# A helical minibinder against the UPF0102 protein BIGA_0561

A histidine, able both to form hydrogen bonds and to offer a flat ring for packing, marked one end of the site on the UPF0102 protein BIGA_0561 from *Bifidobacterium pullorum*. It lay in a loop, near a helix bearing arginines and aliphatic side chains.

Target sequence: MDAKQLGAAGEAYAAGWLEHHGWRVLSRNWRTRYGELDIVALTPEDLIAFVEVKTRRSLRCGFPQEAVDMRKQANLRRAGVQWLLDPGHRIAHRGVRFDVVSIIVRGGRPLLHHIPGAF

Starting 74-residue minibinder: QDRPSESDVSLLFVLMEDRGLRREVRRELRRAGFSEFLEDGDFDFSTLRSMARNPKSYAALAAIASFLLRVLDR

All structures were predicted, and effects on binding were estimated from their interfaces rather than measured.

Initially, the binder's first helix ran from target H93 past L84 and V81 to R77, while its fourth helix and tail met target V81, Q82, L85, R33 and Y34. Each candidate was built on the best design so far, called the baseline, and compared with it.

## The flanking arginines and the H93 loop

D18K/R74D weakened the modelled interaction. Binder D18 had formed a salt bridge with target R78, and the backbone of binder R74 had hydrogen-bonded to target R33. Lysine facing arginine plausibly turned attraction into repulsion, but the candidate had no reliable pose, and neither mutation was tested alone.

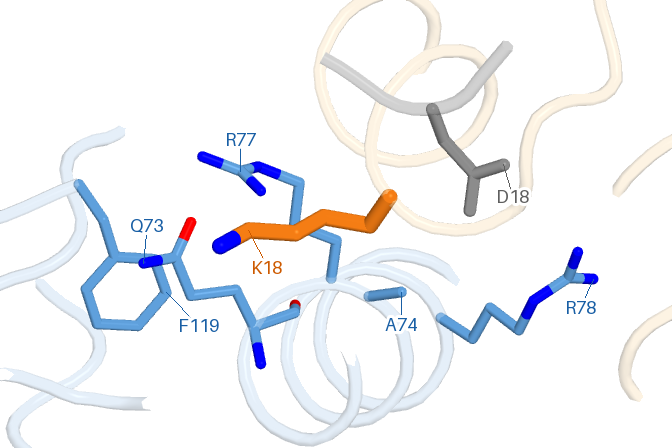
D18K is overlaid on the baseline pose near target R77 and R78, with the old side chain gray, the new one orange and target residues blue. Here and below, any dashes link polar atoms that lie close in one sampled model; the discussion ignores those that don't recur across predictions.

E6Q/D73R left the modelled interaction essentially unchanged and was not retained. In the first helix, Q6 lay against target H93 and R94 but lacked glutamate's hydrogen bond to the H93 backbone. In the tail, R73 only grazed target Q82, to which aspartate had hydrogen-bonded. New packing between binder V14 and target F98 may have offset these losses.

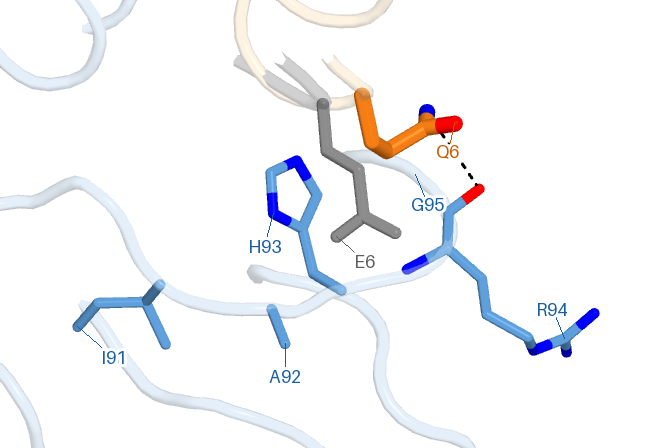
E6Q is shown beside target H93 and R94.

With E6S/F13Y, the candidate was expected to be a stronger binder, and it became the baseline. S6 preserved glutamate's contacts with target H93 and added a hydrogen bond from its own backbone, while binder S10 gained packing against target V96. Y13, further along the helix, made no consistent contact. The short serine may have let the helix approach the loop more closely, although its contribution was not isolated.

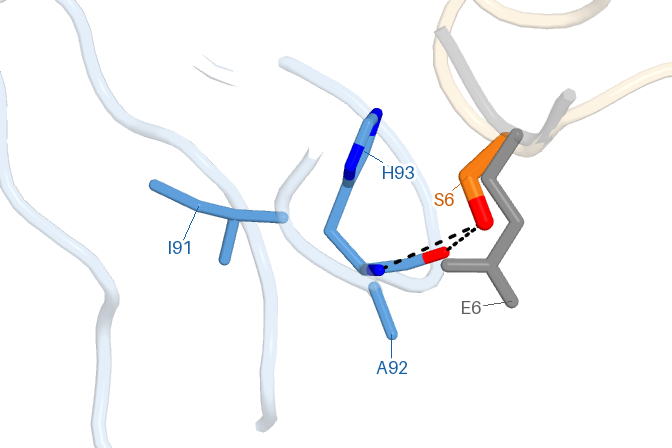
E6S is shown with target I91, A92 and H93.

S6Q/S7A made the modelled interaction much weaker. The mutations replaced the serine bonded to target H93 and its neighbour resting on target L84, and the binder could no longer be placed with confidence. Since glutamine had been tolerated earlier, losing the hydroxyl at position 7 may have contributed.

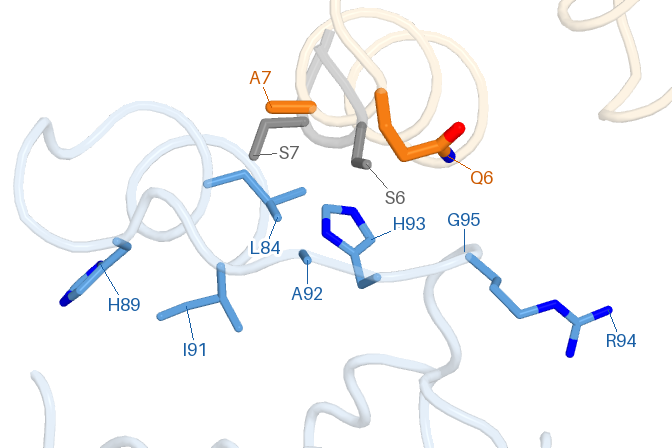
S6Q/S7A is shown with target L84, H89 and H93.

S6G/S10T was expected to give a far weaker binder. S6 and S10 had both hydrogen-bonded to target H93, with S10 also fitting against target L84 and V96. No dependable pose emerged, but glycine could have loosened the helix, and threonine's extra methyl could have crowded the contact.

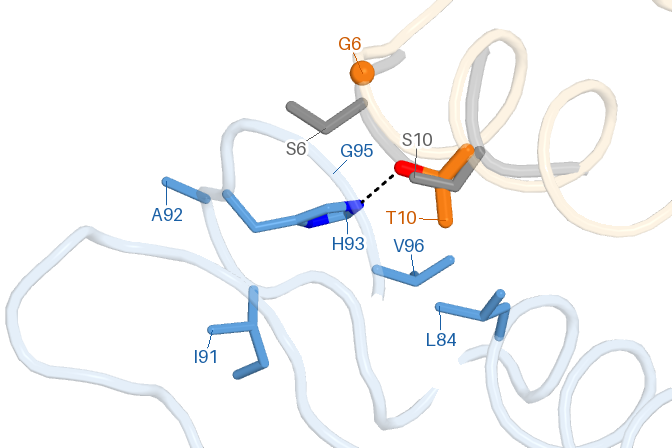
S6G/S10T is shown with target L84, H93 and V96.

## The hydrophobic surface around V81

The modelled interaction became much weaker with V14F/L68Y. Binder V14 and L68 had converged on target V81 from the first and fourth helices, with V14 also meeting target R77. Two aromatic rings may have been too bulky for this shared space, though their positions remained uncertain.

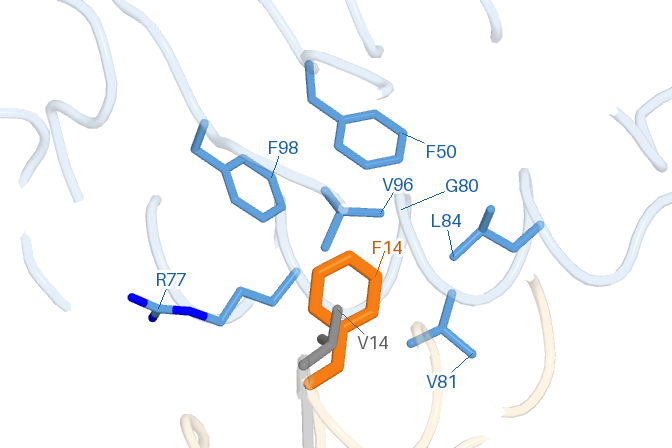
V14F is shown among target R77, V81, V96 and F98.

S6A/E17A yielded a candidate expected to bind more weakly. A6 merely brushed target I91 and H93, without serine's hydrogen bonds, whereas A17, at the helix's far end, still rested on target R77. This pointed to the missing hydroxyl as the likelier cause.

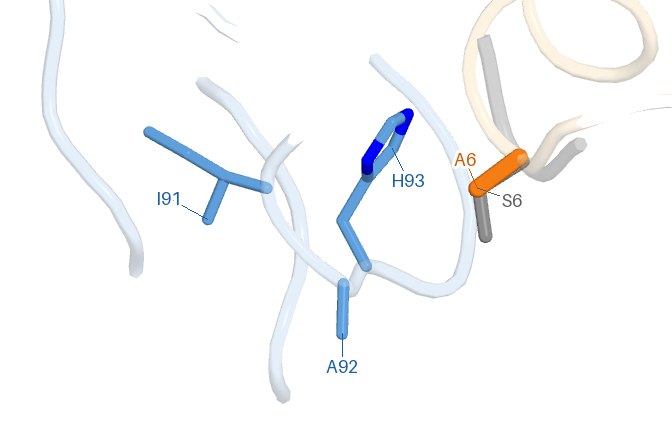
S6A is shown beside target I91, A92 and H93.

V14M made no appreciable difference to the modelled interaction and was set aside. Methionine kept valine's contacts with target R77 and V81 and reached G80, V96 and F98, while binder D8 gained a salt bridge to target R90. The cost of ordering a flexible side chain may have cancelled the benefit of wider packing.

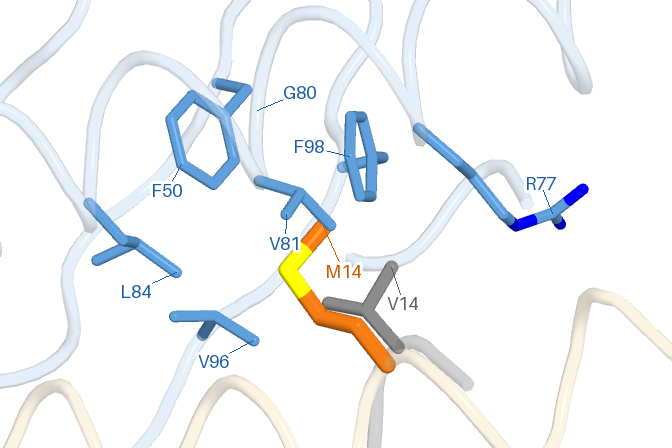
V14M is shown among target R77, G80, V81, V96 and F98.

S10R/L21I greatly weakened the modelled interaction, leaving no trustworthy pose. Arginine was probably too large for the space S10 occupied among target L84, H93 and V96. However, the branched isoleucine could also have disturbed the packing of binder loop residue L21 against target R78.

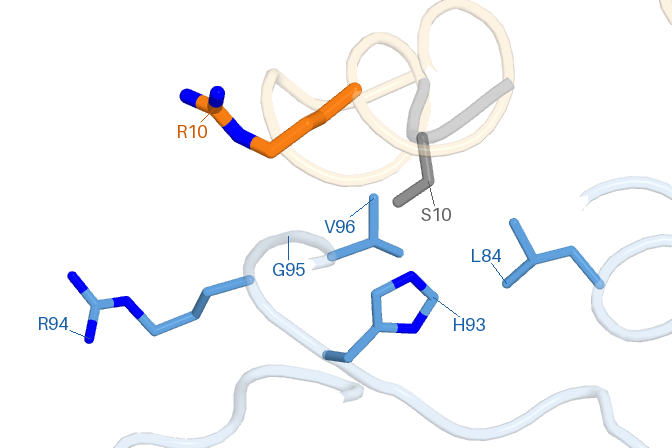
S10R is overlaid on the baseline pose near target L84, H93 and V96.

The candidate carrying L68W was expected to be a much weaker binder. Leucine had lain against target V81, and with tryptophan no convincing arrangement was found. This single mutation supported the inference that large rings fitted poorly at this position of the fourth helix.

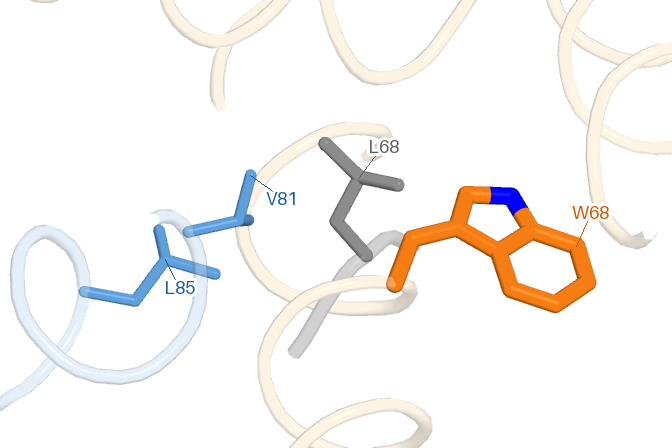
L68W is overlaid on the baseline pose beside target V81 and L85.

With L21I/A65D, the modelled interaction grew far weaker. Binder L21 had contacted target R78, and A65, in the fourth helix, had just reached target L85. A carboxylate beside that leucine would probably be costly to desolvate, but the pose was uncertain, and L21I, shared with another much weaker prediction, remained a possible cause.

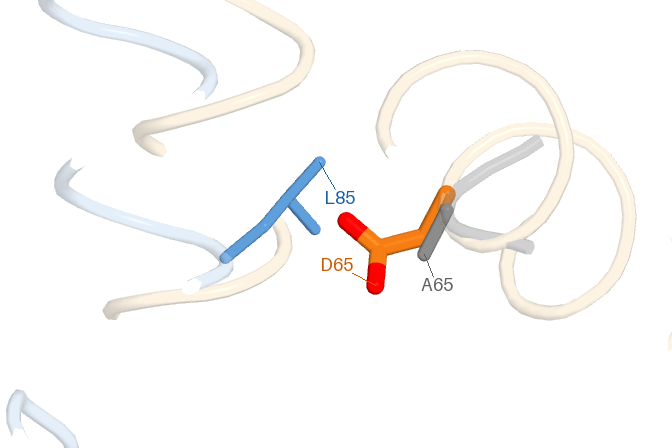
A65D is overlaid on the baseline pose beside target L85.

## The edge formed by R78 and Y34

L21K/L72I was predicted to produce a weaker binder. Both leucines had rested on target R78, and L72 had also packed against target Y34, V81 and Q82 and made backbone hydrogen bonds to R33 and Q82. Neither replacement held a stable contact. Binder S7 and L68 lost their packing too, while V14 met target F98 and binder F45 met target R94 and G95, suggesting a shift away from this edge.

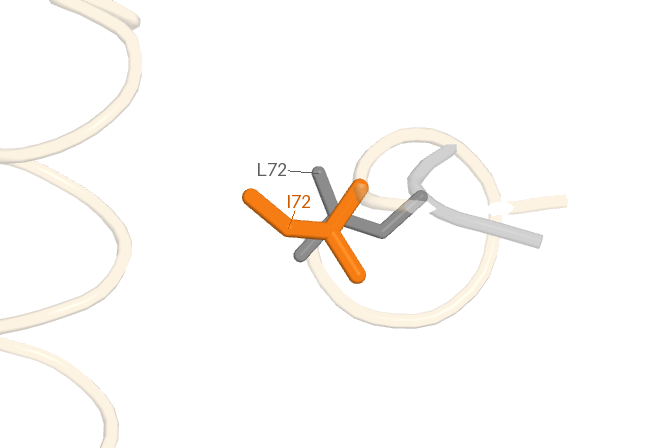
L72I is shown with the old binder overlaid on the new pose and no target residue near enough to draw.

L21Y weakened the modelled interaction. Tyrosine hydrogen-bonded to target R78 where leucine had packed against it. Binder D8, Y13 and V14 gained contacts with target R90, V96 and F98, respectively, but S6 lost its hydrogen bonds to target H93 and S7 its packing against target L84. Accommodating the ring apparently disturbed the opposite end of the interface.

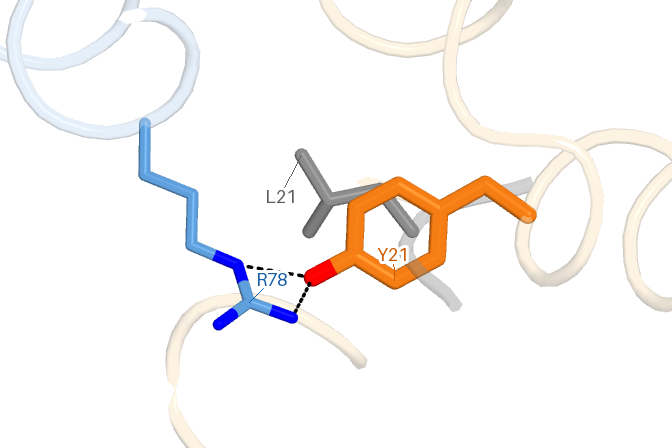
L21Y is shown beside target R78.

A weaker binder was expected from V14I/L72A/R74P. Alanine removed most of the side chain that had reached target Y34, R78, V81 and Q82. Isoleucine added bulk facing target R77 and V81, and proline constrained a backbone previously bonded to target R33. Without a reliable pose, these effects could not be separated.

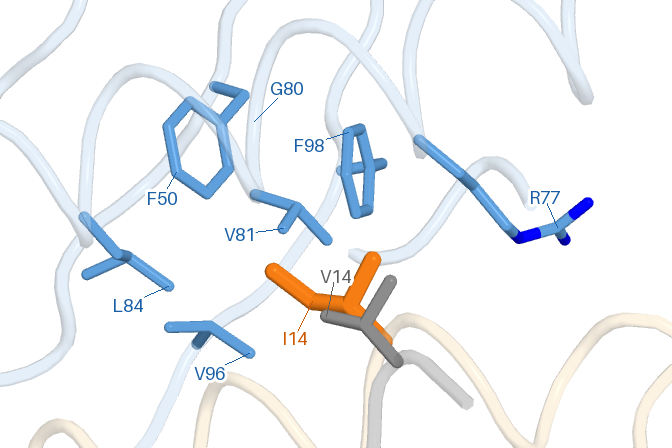
V14I is shown among target R77, V81 and F98.

## The L84 and L85 face and the scaffold behind the interface

L11I/E17G strengthened the modelled interaction and was carried forward. I11 retained leucine's packing against target V81, L84 and L85, while G17 only skimmed target R77, against which glutamate had lain. Target R90 gained a hydrogen bond from binder S5 and a salt bridge from D8, and binder V14 reached target F98, although the S6 backbone lost its bond to target H93. The first helix may have settled differently, through either mutation or both.

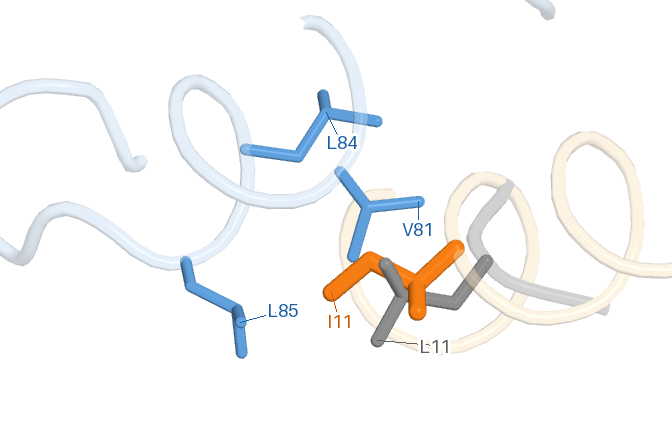
L11I is shown with target V81, L84 and L85.

F34V made the modelled interaction much stronger and entered the baseline. Neither residue at this binder loop position touched the target consistently, and binder I11 lost its packing against target V81. The contacts did not explain the gain.

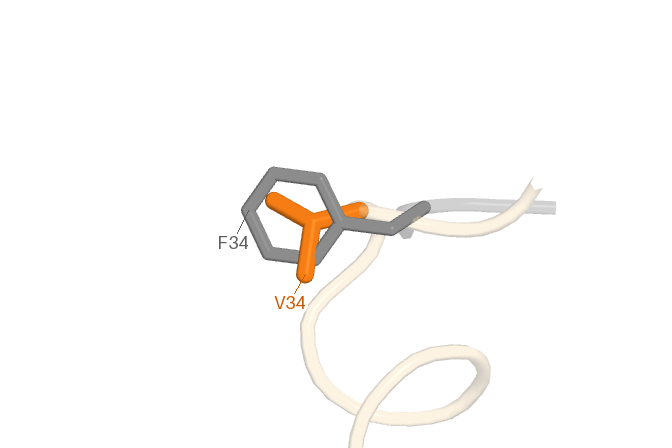
F34V is shown with the old binder overlaid on the new pose and no target residue within drawing range.

The S7N/E28M/L68A candidate was expected to be a stronger binder and became the baseline. Where S7 had only light contacts, N7 hydrogen-bonded to the backbone of target L84 and H89. Position 28, in the second helix, still had no steady partner, and A68 grazed target V81 and L85, as leucine by then did. Binder I11 and L15 gained packing against target V81, while the backbones of G17 and V71 lost hydrogen bonds to target R77 and R33, respectively. Asparagine's longer polar reach offered a plausible, though unisolated, explanation.

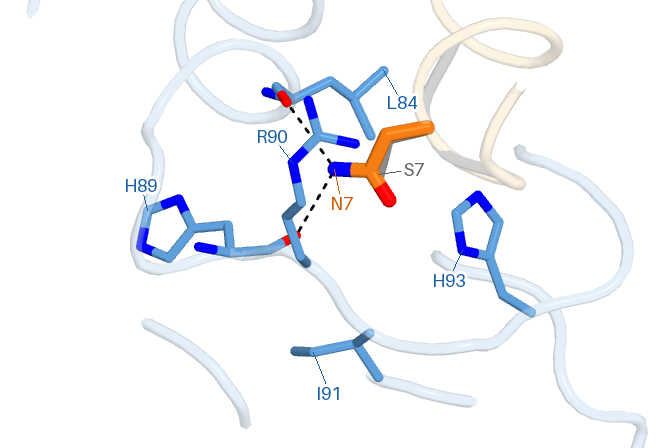
S7N is shown with target L84, H89 and R90.

N7H/L15V/R74K gave a weaker modelled interaction. H7 lay against target L84, R90, I91 and H93 and kept the hydrogen bond to H89, but not that to L84. V15 still met target V81, whereas K74 only brushed target R33, lacking the salt bridge arginine had by then formed with target D86. Binder I11 and L21 also lost their packing against target V81 and R78, respectively, so the cost may have been spread across the interface.

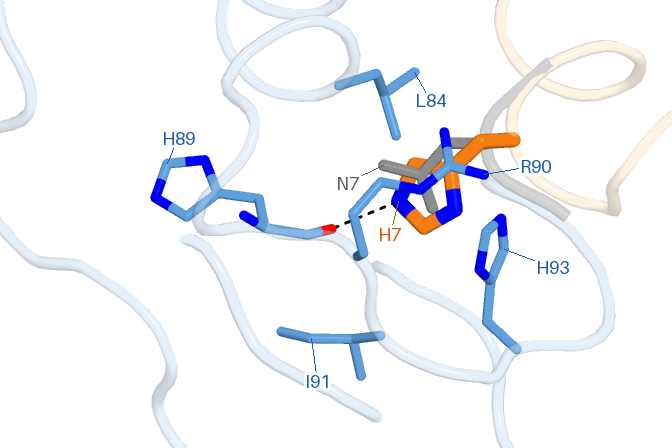
N7H is shown with target L84, H89, R90, I91 and H93.

## The interface as a whole

The best design combined E6S/S7N/L11I/F13Y/E17G/E28M/F34V/L68A. Its interface was confidently predicted, and it was expected to be a much stronger binder than the starting design.

Final sequence: QDRPSSNDVSILYVLMGDRGLRREVRRMLRRAGVSEFLEDGDFDFSTLRSMARNPKSYAALAAIASFALRVLDR

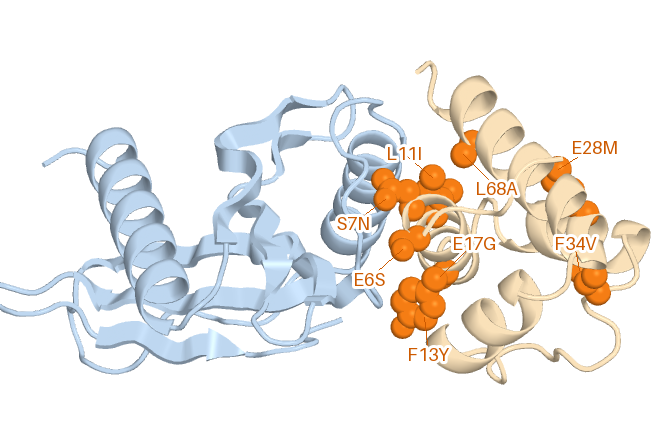
The final complex is shown with the target pale blue, the binder pale orange and side chains differing from the start as orange spheres.

The predictions favored compact polar side chains facing the target's histidine loop: serines at binder positions 6 and 10 for H93, and asparagine at 7 for the backbone of L84 and H89. They favored aliphatic residues at binder positions 11, 14, 15 and 69 over the patch formed by target V81, L84 and L85. At the edges, the preferred design kept D18 and L21 against target R78, L72 against target Y34 and Q82, and R74 paired with target D86. Valine at binder position 34 helped without direct contact.

The models disfavored aromatic bulk at binder positions 21 and 68. On evidence from combined mutations only, they also disfavored enlarging S10, replacing L72, reversing the charge of D18 or placing a charge at 65. Additional contacts alone did not ensure stronger predicted binding, particularly when hydrogen bonds to the histidine loop were lost in exchange.